# Substitutions in a minibinder against phosphoheptose isomerase

The target is phosphoheptose isomerase, a bacterial enzyme of heptose biosynthesis. The modelled site spans several helices and neighbouring loops, where a few hydrophobic side chains lie among many charged and polar ones.

Target sequence: MKKEIESSLNESINIKTELLSNSVETVAQIANILIEAFQAGHSLFLMGNGGSAADAQHISGELVGRFKKNRKPLPALALTTDTSVLTAIANDFGYDHCFERQVDAFVKDGDIVIGLSTSGNSSSIINAALVAKGKGARTIAFTGKDGGRLKDHVDVCLEIPSTDTARIQECHITIGHILCSIIEKELFK

Starting binder, 91 residues: GIKFGFRYGDKPTISQLREAFEIYKASLGDKKKKRRAFNYLYETLYFIVYINGLPLSDKEEMIELLEEILKYLDEEEKKDVKRVMARVEAL

Computed backbone of the complex, before any changes:
């Protein structure tokens, strides 16, 4: 028991050490994309499956609500929350279209789409990224090791250097919080 | 090299899809090259069918091409392309 706890914590530490060494510039790039989009009056849309759906909603909540500053809401929406929409699309068209149809309906030129996929191979996320490109949105992926297929379909890909879903999602929400802090400070000086 | 990241306003053609298919076939011996080539093939196909809309006059040509493409794909790749083919058949 104790050895497994220690090993899991050490793995989390090691992955974050790699991020510090290799990924700061990518995170800064993502932050700048989001800041510029919000300054221009555009919206952020987020999506993911399972634990990555929770991460999408978590980040959206920090932006629409607040993170650390009492400030006006930022326009962010997780496409993971409307069970009527999700079940209607899944039932009538197939689950792999559940985010892409919402992207088609709501996303406009200049908006930002973030797809969270630990494998980078989720068809529902890939399809949404492709529709987002077709609508003129900037596309960002949060993935695991090597980025999977999704990496080739987005403008910027944050690749967590792990194949373990739990460790990857820990890093996704860590970076999500960092982004919220940076965005809030820059937009509400 | 392979063009990635089609953008708003891009209009890939069936001829470009045929080129993407030749690149895919040439890439079957290298796992990383195969993945990149399939991603380019799928993005090209997706833009033609879903983003831009396939003209009805091209329906039969596209079906013929997709049937040939399917012969070379692995099982996961087949699932994605078969969904697109079903959309084309329903035109």
């Amino acid at each position: 028991m104790k050895k497994e706890i220690e090993s899991s914590l050490n793995e989390s530490i090691n992955i974050k050490t790699e991020l510090l060494s290799n990924s700061v510039e990518t995170v800064a790039q993502i932050a700048n994309i989001l800041i510029e989009a919000f300054q221009a009056g555009h919206s952020l849309f987020l999506m993911g499956n399972g634990g990555s759906a929770a991460d999408a909603q978590h980040i959206s909540g920090e932006l629409v609500g607040r993170f650390k500053k009492n400030r006006k809401p930022l326009p962010a929406l997780a496409l993971t929350t409307d069970t009527s929409v999700l079940t209607a699309i899944a039932n009538d068209f197939g689950y792999d279209h559940c985010f892409e149809r919402q992207v088609d309906a709501f996303v406009k030129d200049g908006d930002i789409v973030i797809g969270l996929s630990t494998s980078g191979n989720s068809s529902s996320i890939i399809n949404a990224a492709l529709v987002a490109k077709g609508k003129g949105a900037r596309t960002i992926a949060f993935t695991g090791k090597d980025g999977g297929r999704l990496k080739d379909h987005v403008d910027v890909c944050l690749e967590i250097p792990s194949t373990d879903t739990a460790r990857i999602q820990e890093c996704h929400i860590t970076i999500g919080h960092i982004l919220c802090s940076i965005i809030e400070k820059e937009l509400f000086k | 090299g392979i063009k990635f990241g089609f953008r708003y306003g891009d209009k890939p053609t069936i001829s470009q899809l045929r080129e993407a298919f030749e690149i895919y076939k040439a890439s079957l011996g290298d796992k990383k090259k195969k993945r990149r080539a399939f991603n380019y093939l799928y993005e090209t196909l997706y833009f033609i069918v879903y983003i831009n809309g396939l003209p009805l006059s091209d329906k039969e040509e596209m079906i013929e091409l997709l049937e040939e493409i399917l012969k070379y794909l692995d099982e996961e790749e087949k699932k994605d392309v078969k969904r697109v083919m079903a959309r084309v058949e329903a035109l």

Every structure and outcome here is computed, and none rests on a binding measurement. Each design is compared with its parent, the best design up to that point. The starting binder cannot be placed reliably on the target.

## Helix 2 and the N-terminal loop

Y42M, in binder helix 2, ranks worse than the start. A flexible thioether replaces the aromatic ring, but neither version has a dependable placement, so contacts cannot explain the decline.

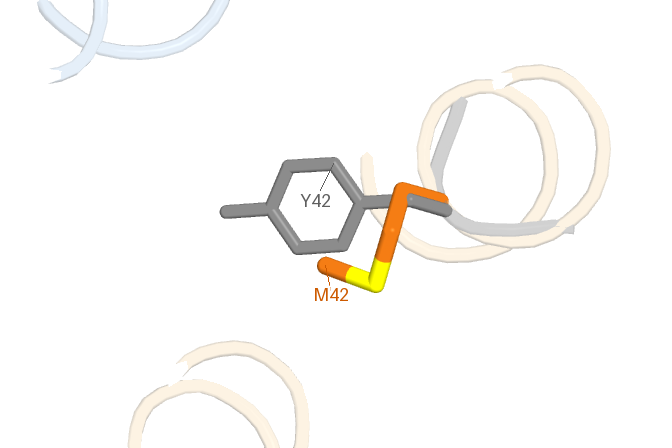
Y42M, with the old binder laid onto the new pose, the old side chain gray and the new one orange; target residues, blue in close-ups, are too distant to be drawn here. Each close-up shows one of several predicted models, with close polar atoms joined by dashes; the text counts only contacts that most of the models share.

Y42F leaves the ranking about the same and is not kept. Phenylalanine retains the ring and lacks only the hydroxyl, and the binder's position remains uncertain.

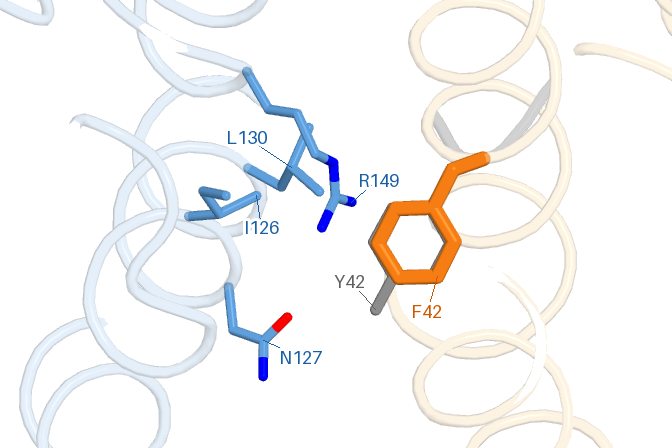
Y42F with target residues I126, N127, L130 and R149.

With Y8K, in the binder's N-terminal loop, computed binding goes up sharply. The binder now takes a well-defined position, in which K8 forms a salt bridge with target D109 and lies against target G134, K135 and G136. Its backbone also hydrogen-bonds to that of target K133. Lysine probably suits this spot because its slender chain can follow the glycine-rich end of the helix and bring a positive charge to the aspartate, which tyrosine cannot do. This design becomes the parent.

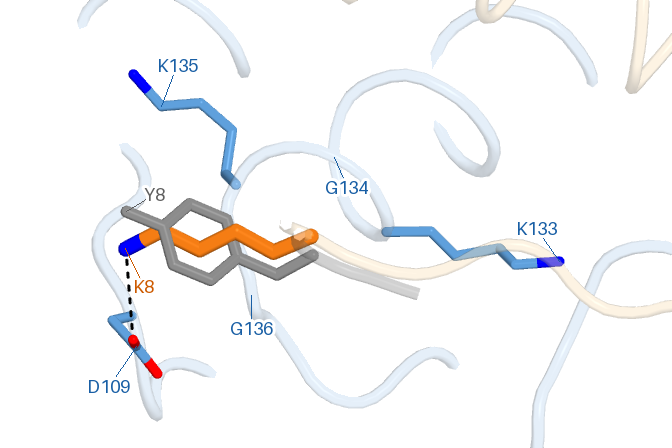
Y8K with target residues D109, K133, G134, K135 and G136.

I51V, in helix 2, is expected to give a stronger binder. Isoleucine rests against target L130 and V131, whereas the shorter valine meets only V131. Elsewhere, binder Y46 gains a hydrogen bond to target H97, and binder R83 loses its packing against that histidine. Removing a methyl group may let the helix settle more favorably. V51 is carried forward with K8.

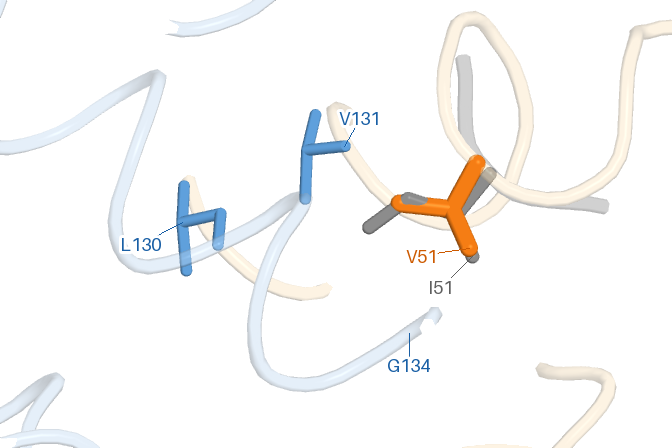
I51V with target residues L130, V131 and G134.

## The helical face and its periphery

Y46L in helix 2, combined with D80Q in helix 4, ranks far worse. In the parent, Y46 hydrogen-bonds to target H97 and E100 and sits against E100, N127 and L130. Binder D80 has a hydrogen bond to target S123 and a salt bridge to target R149, though it lies near the like-charged D96. After the substitutions, the placement is unreliable. Leucine cannot make the tyrosine's hydrogen bonds and glutamine cannot make a salt bridge, so either change or both could be responsible.

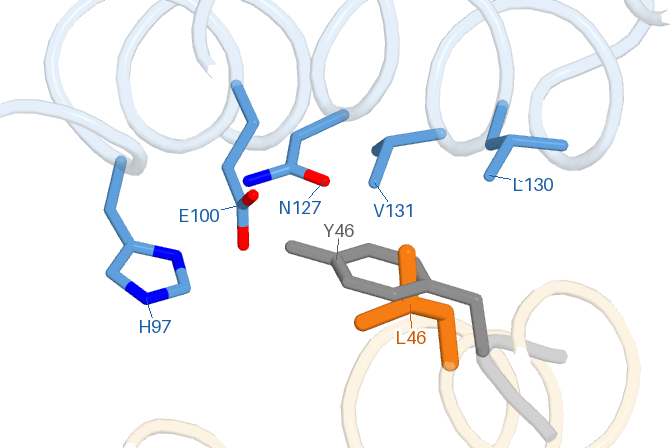
Y46L with target residues H97, E100, N127, L130 and V131.

Predicted binding is essentially unchanged by F6Y in the binder loop. Either ring only grazes target K133, and the added hydroxyl apparently finds no partner. The parent keeps F6.

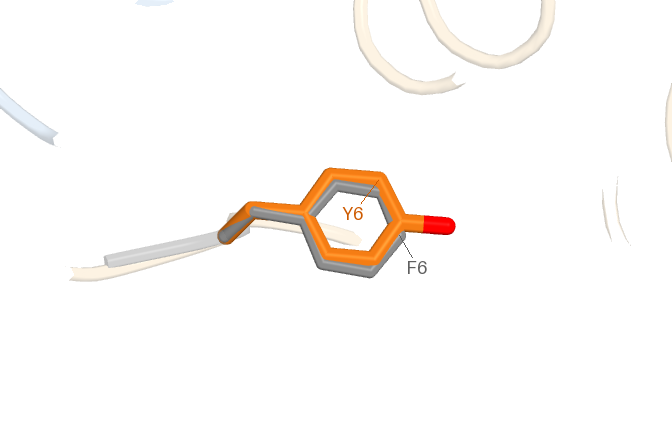
F6Y, with no target residue near enough to be drawn.

A26K, in binder helix 1, ranks about level with the parent and is not adopted. Neither side chain makes a lasting contact with the target, which likely explains why the added charge matters little.

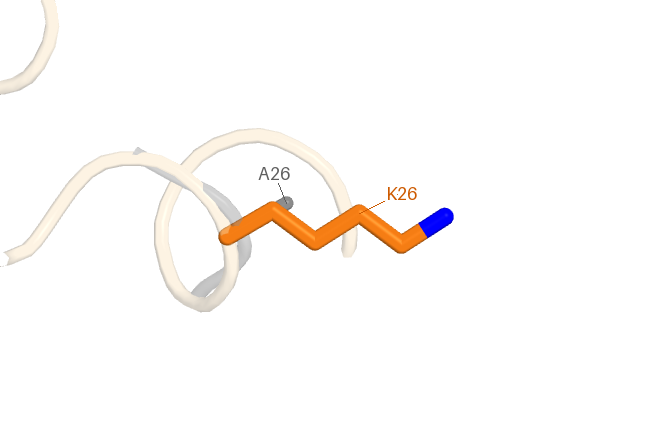
A26K, with no target residue within drawing range.

Pairing G5E with F6Y in the loop makes computed binding go down. Glutamate loses the glycine's faint contact with target K133, Y6 still brushes that lysine, and binder F4 gains packing against target D152. Since F6Y alone is neutral, G5E is the likely cause. It may restrict the loop or bring an unwelcome negative charge toward the target's aspartates.

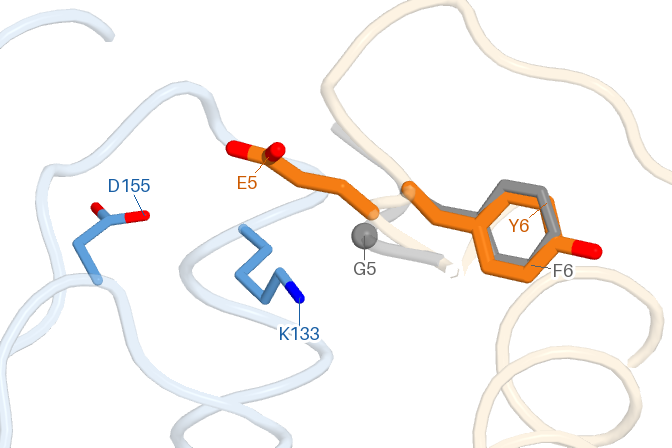
G5E and F6Y with target residues K133 and D155.

## The hydrophobic patch and the acidic edge

Y42I in helix 2 is expected to be a much weaker binder. The parent's tyrosine covers target I126 and L130 and hydrogen-bonds to N127, while the variant has no trustworthy placement. Hydrophobicity alone seems insufficient, as the branched isoleucine offers neither a flat ring nor a hydroxyl.

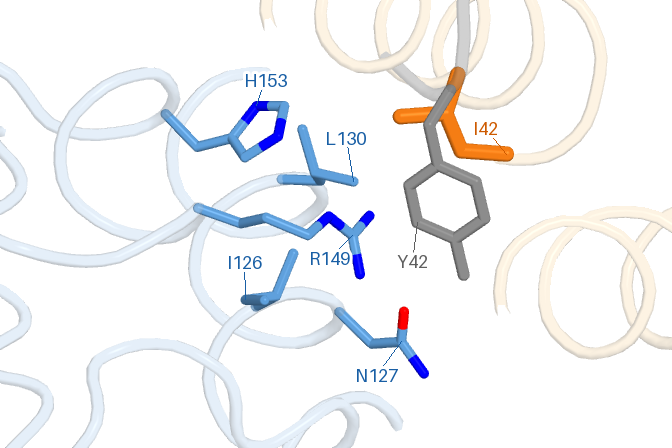
Y42I with target residues I126, N127, L130, R149 and H153.

The loop substitution R7M ranks far worse. Arginine forms a salt bridge with target D155, whereas methionine only skims target K133. Binder F4 picks up a contact with target D152, which does not compensate. Methionine is also long and flexible, so the missing charge is the probable cause.

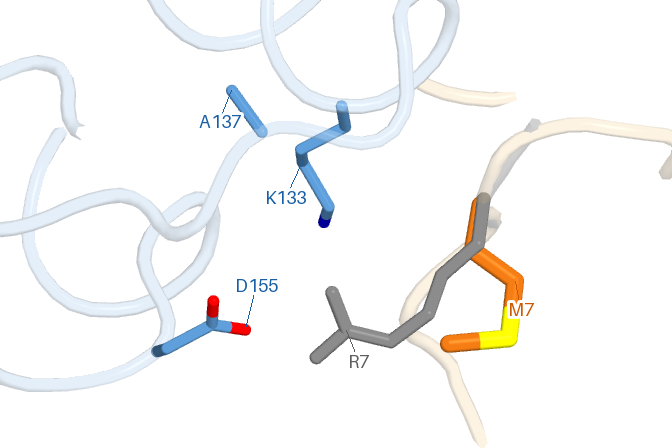
R7M with target residues K133, A137 and D155.

With N39W in helix 2, predicted binding is far weaker. Asparagine fits against target R149, D152 and H153 and hydrogen-bonds to the arginine and the aspartate. With tryptophan, the complex is no longer well defined. The bulky indole probably crowds this polar spot and cannot reproduce the amide's paired donor and acceptor.

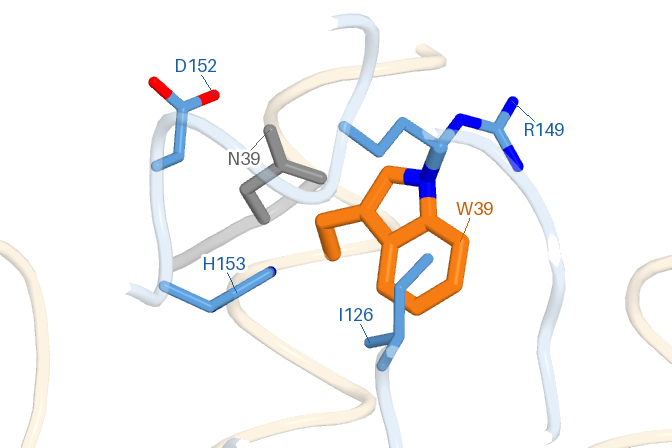
N39W with target residues I126, R149, D152 and H153.

Y42Q sends computed binding down steeply. The tyrosine's contacts with target I126, N127 and L130 give way to an uncertain placement. Glutamine can hydrogen-bond but offers little hydrophobic surface. Taken with methionine and isoleucine, this suggests that position 42 needs an aromatic ring. The neutral result for phenylalanine agrees, but comes from a poorly placed parent and says little about the hydroxyl.

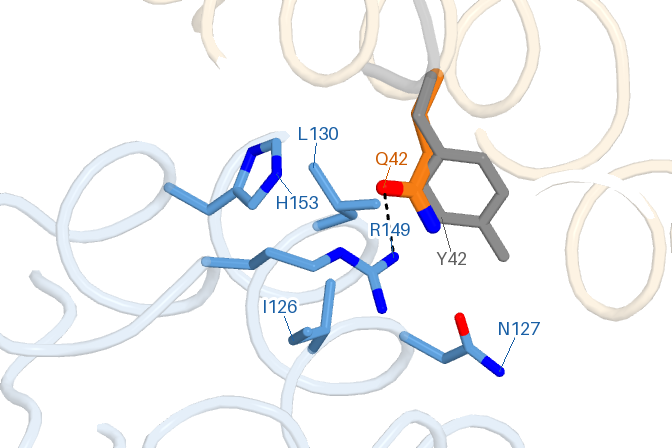
Y42Q with target residues I126, N127, L130, R149 and H153.

## The flanks of the interface

F38L, in helix 2, leaves predicted binding about where it was. Phenylalanine leans on target R149, while leucine has no persistent target contact. R149 also loses its packing with binder R35 and its hydrogen bond with binder N39. Meanwhile, binder Y46 gains a hydrogen bond to target N127, and binder R83 comes to rest against target H97. These shifts may offset one another, and the parent keeps F38.

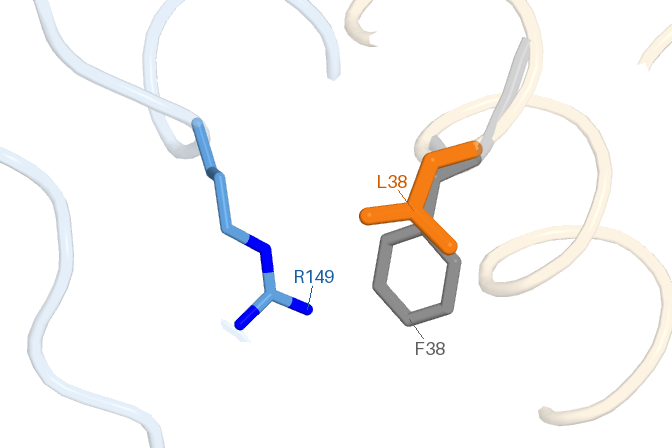
F38L with target residue R149.

Y50M in helix 2, together with R83A in helix 4, ranks better. In the parent, Y50 lies against target H97, and R83 contacts target D96 and forms a salt bridge with it. Afterwards, M50 makes only glancing contact with target H97 and E100, and A83 with H97, while binder K79 takes over the salt bridge to D96. Smaller side chains may ease crowding while the charge pairing survives, but neither substitution is tested alone. Both pass into the parent.

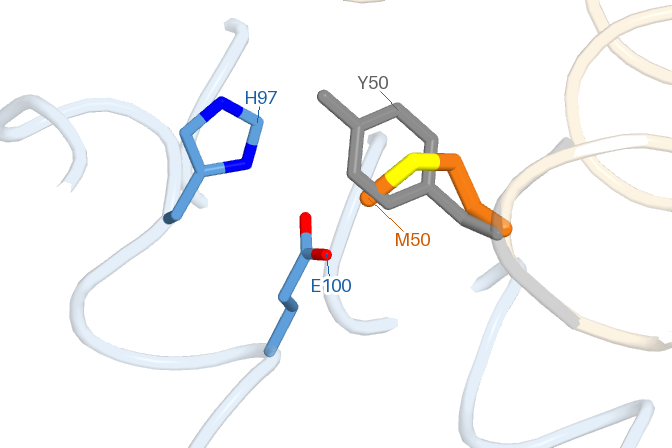
Y50M with target residues H97 and E100.

Combining G5Q in the loop with D80T in helix 4 makes predicted binding much weaker. Where glycine hardly reaches target K133, glutamine hydrogen-bonds to it and to the backbone of target D152 and V154, and rests against H153. Threonine removes the like-charge pairing with target D96, but reduces the hydrogen bond to S123 and the salt bridge to R149 to faint contacts. Binder R36 also loses its packing with target D152, and binder K79 its salt bridge with D96. The losses plausibly outweigh the new hydrogen bonds, although the two substitutions cannot be separated. Neither is kept.

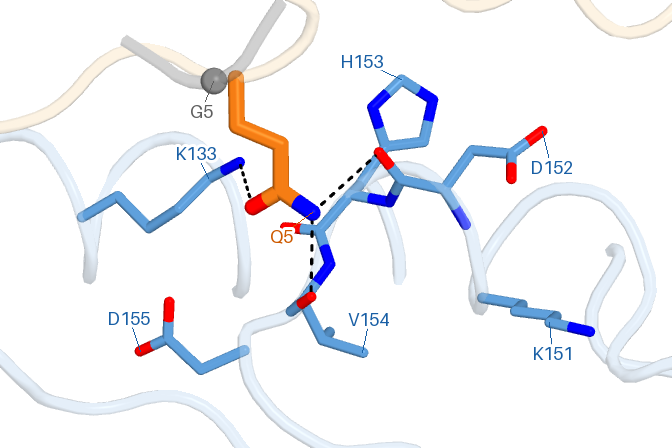
G5Q with target K133 and the stretch from K151 to D155.

## The complete interface

The best design overall carries Y8K, Y50M, I51V and R83A. It ranks far better than the start, and its interface is predicted with confidence.

Final sequence: GIKFGFRKGDKPTISQLREAFEIYKASLGDKKKKRRAFNYLYETLYFIVMVNGLPLSDKEEMIELLEEILKYLDEEEKKDVKAVMARVEAL

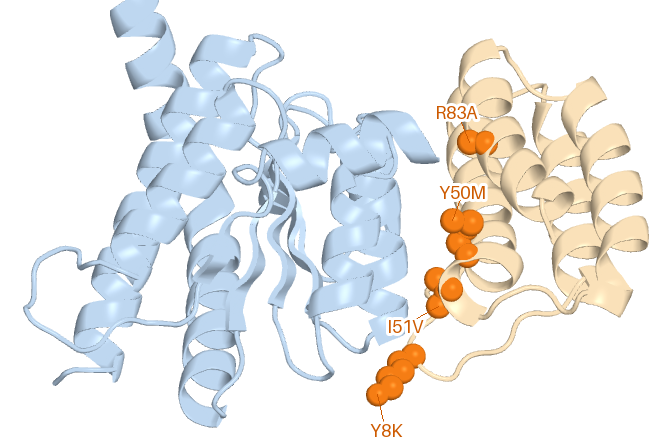
The whole final complex, with the target pale blue, the binder pale orange and the side chains that differ from the start as orange spheres.

The predictions favor long, positively charged side chains in the binder loop, with R7 facing target D155 and K8 facing target D109. On helix 2, they favor a small amide at 39 against target R149 and D152, an aromatic ring at 42 over target I126 and L130, and valine over isoleucine at 51. Binder Y46 and D80 appear worth keeping for their polar contacts, and M50 with A83 is preferred, though all of these rest on paired substitutions. Salt bridges from binder R35, R36, E43 and K79 to target D146, D152, K133 and D96, respectively, surround this core but are not tested directly.

Binder positions 6, 26 and 38 tolerate the substitutions tried. The changes to avoid are losing the positive charge at 7 or 8, adding a bulky ring at 39, removing the ring at 42 and, less certainly, replacing G5, Y46 or D80.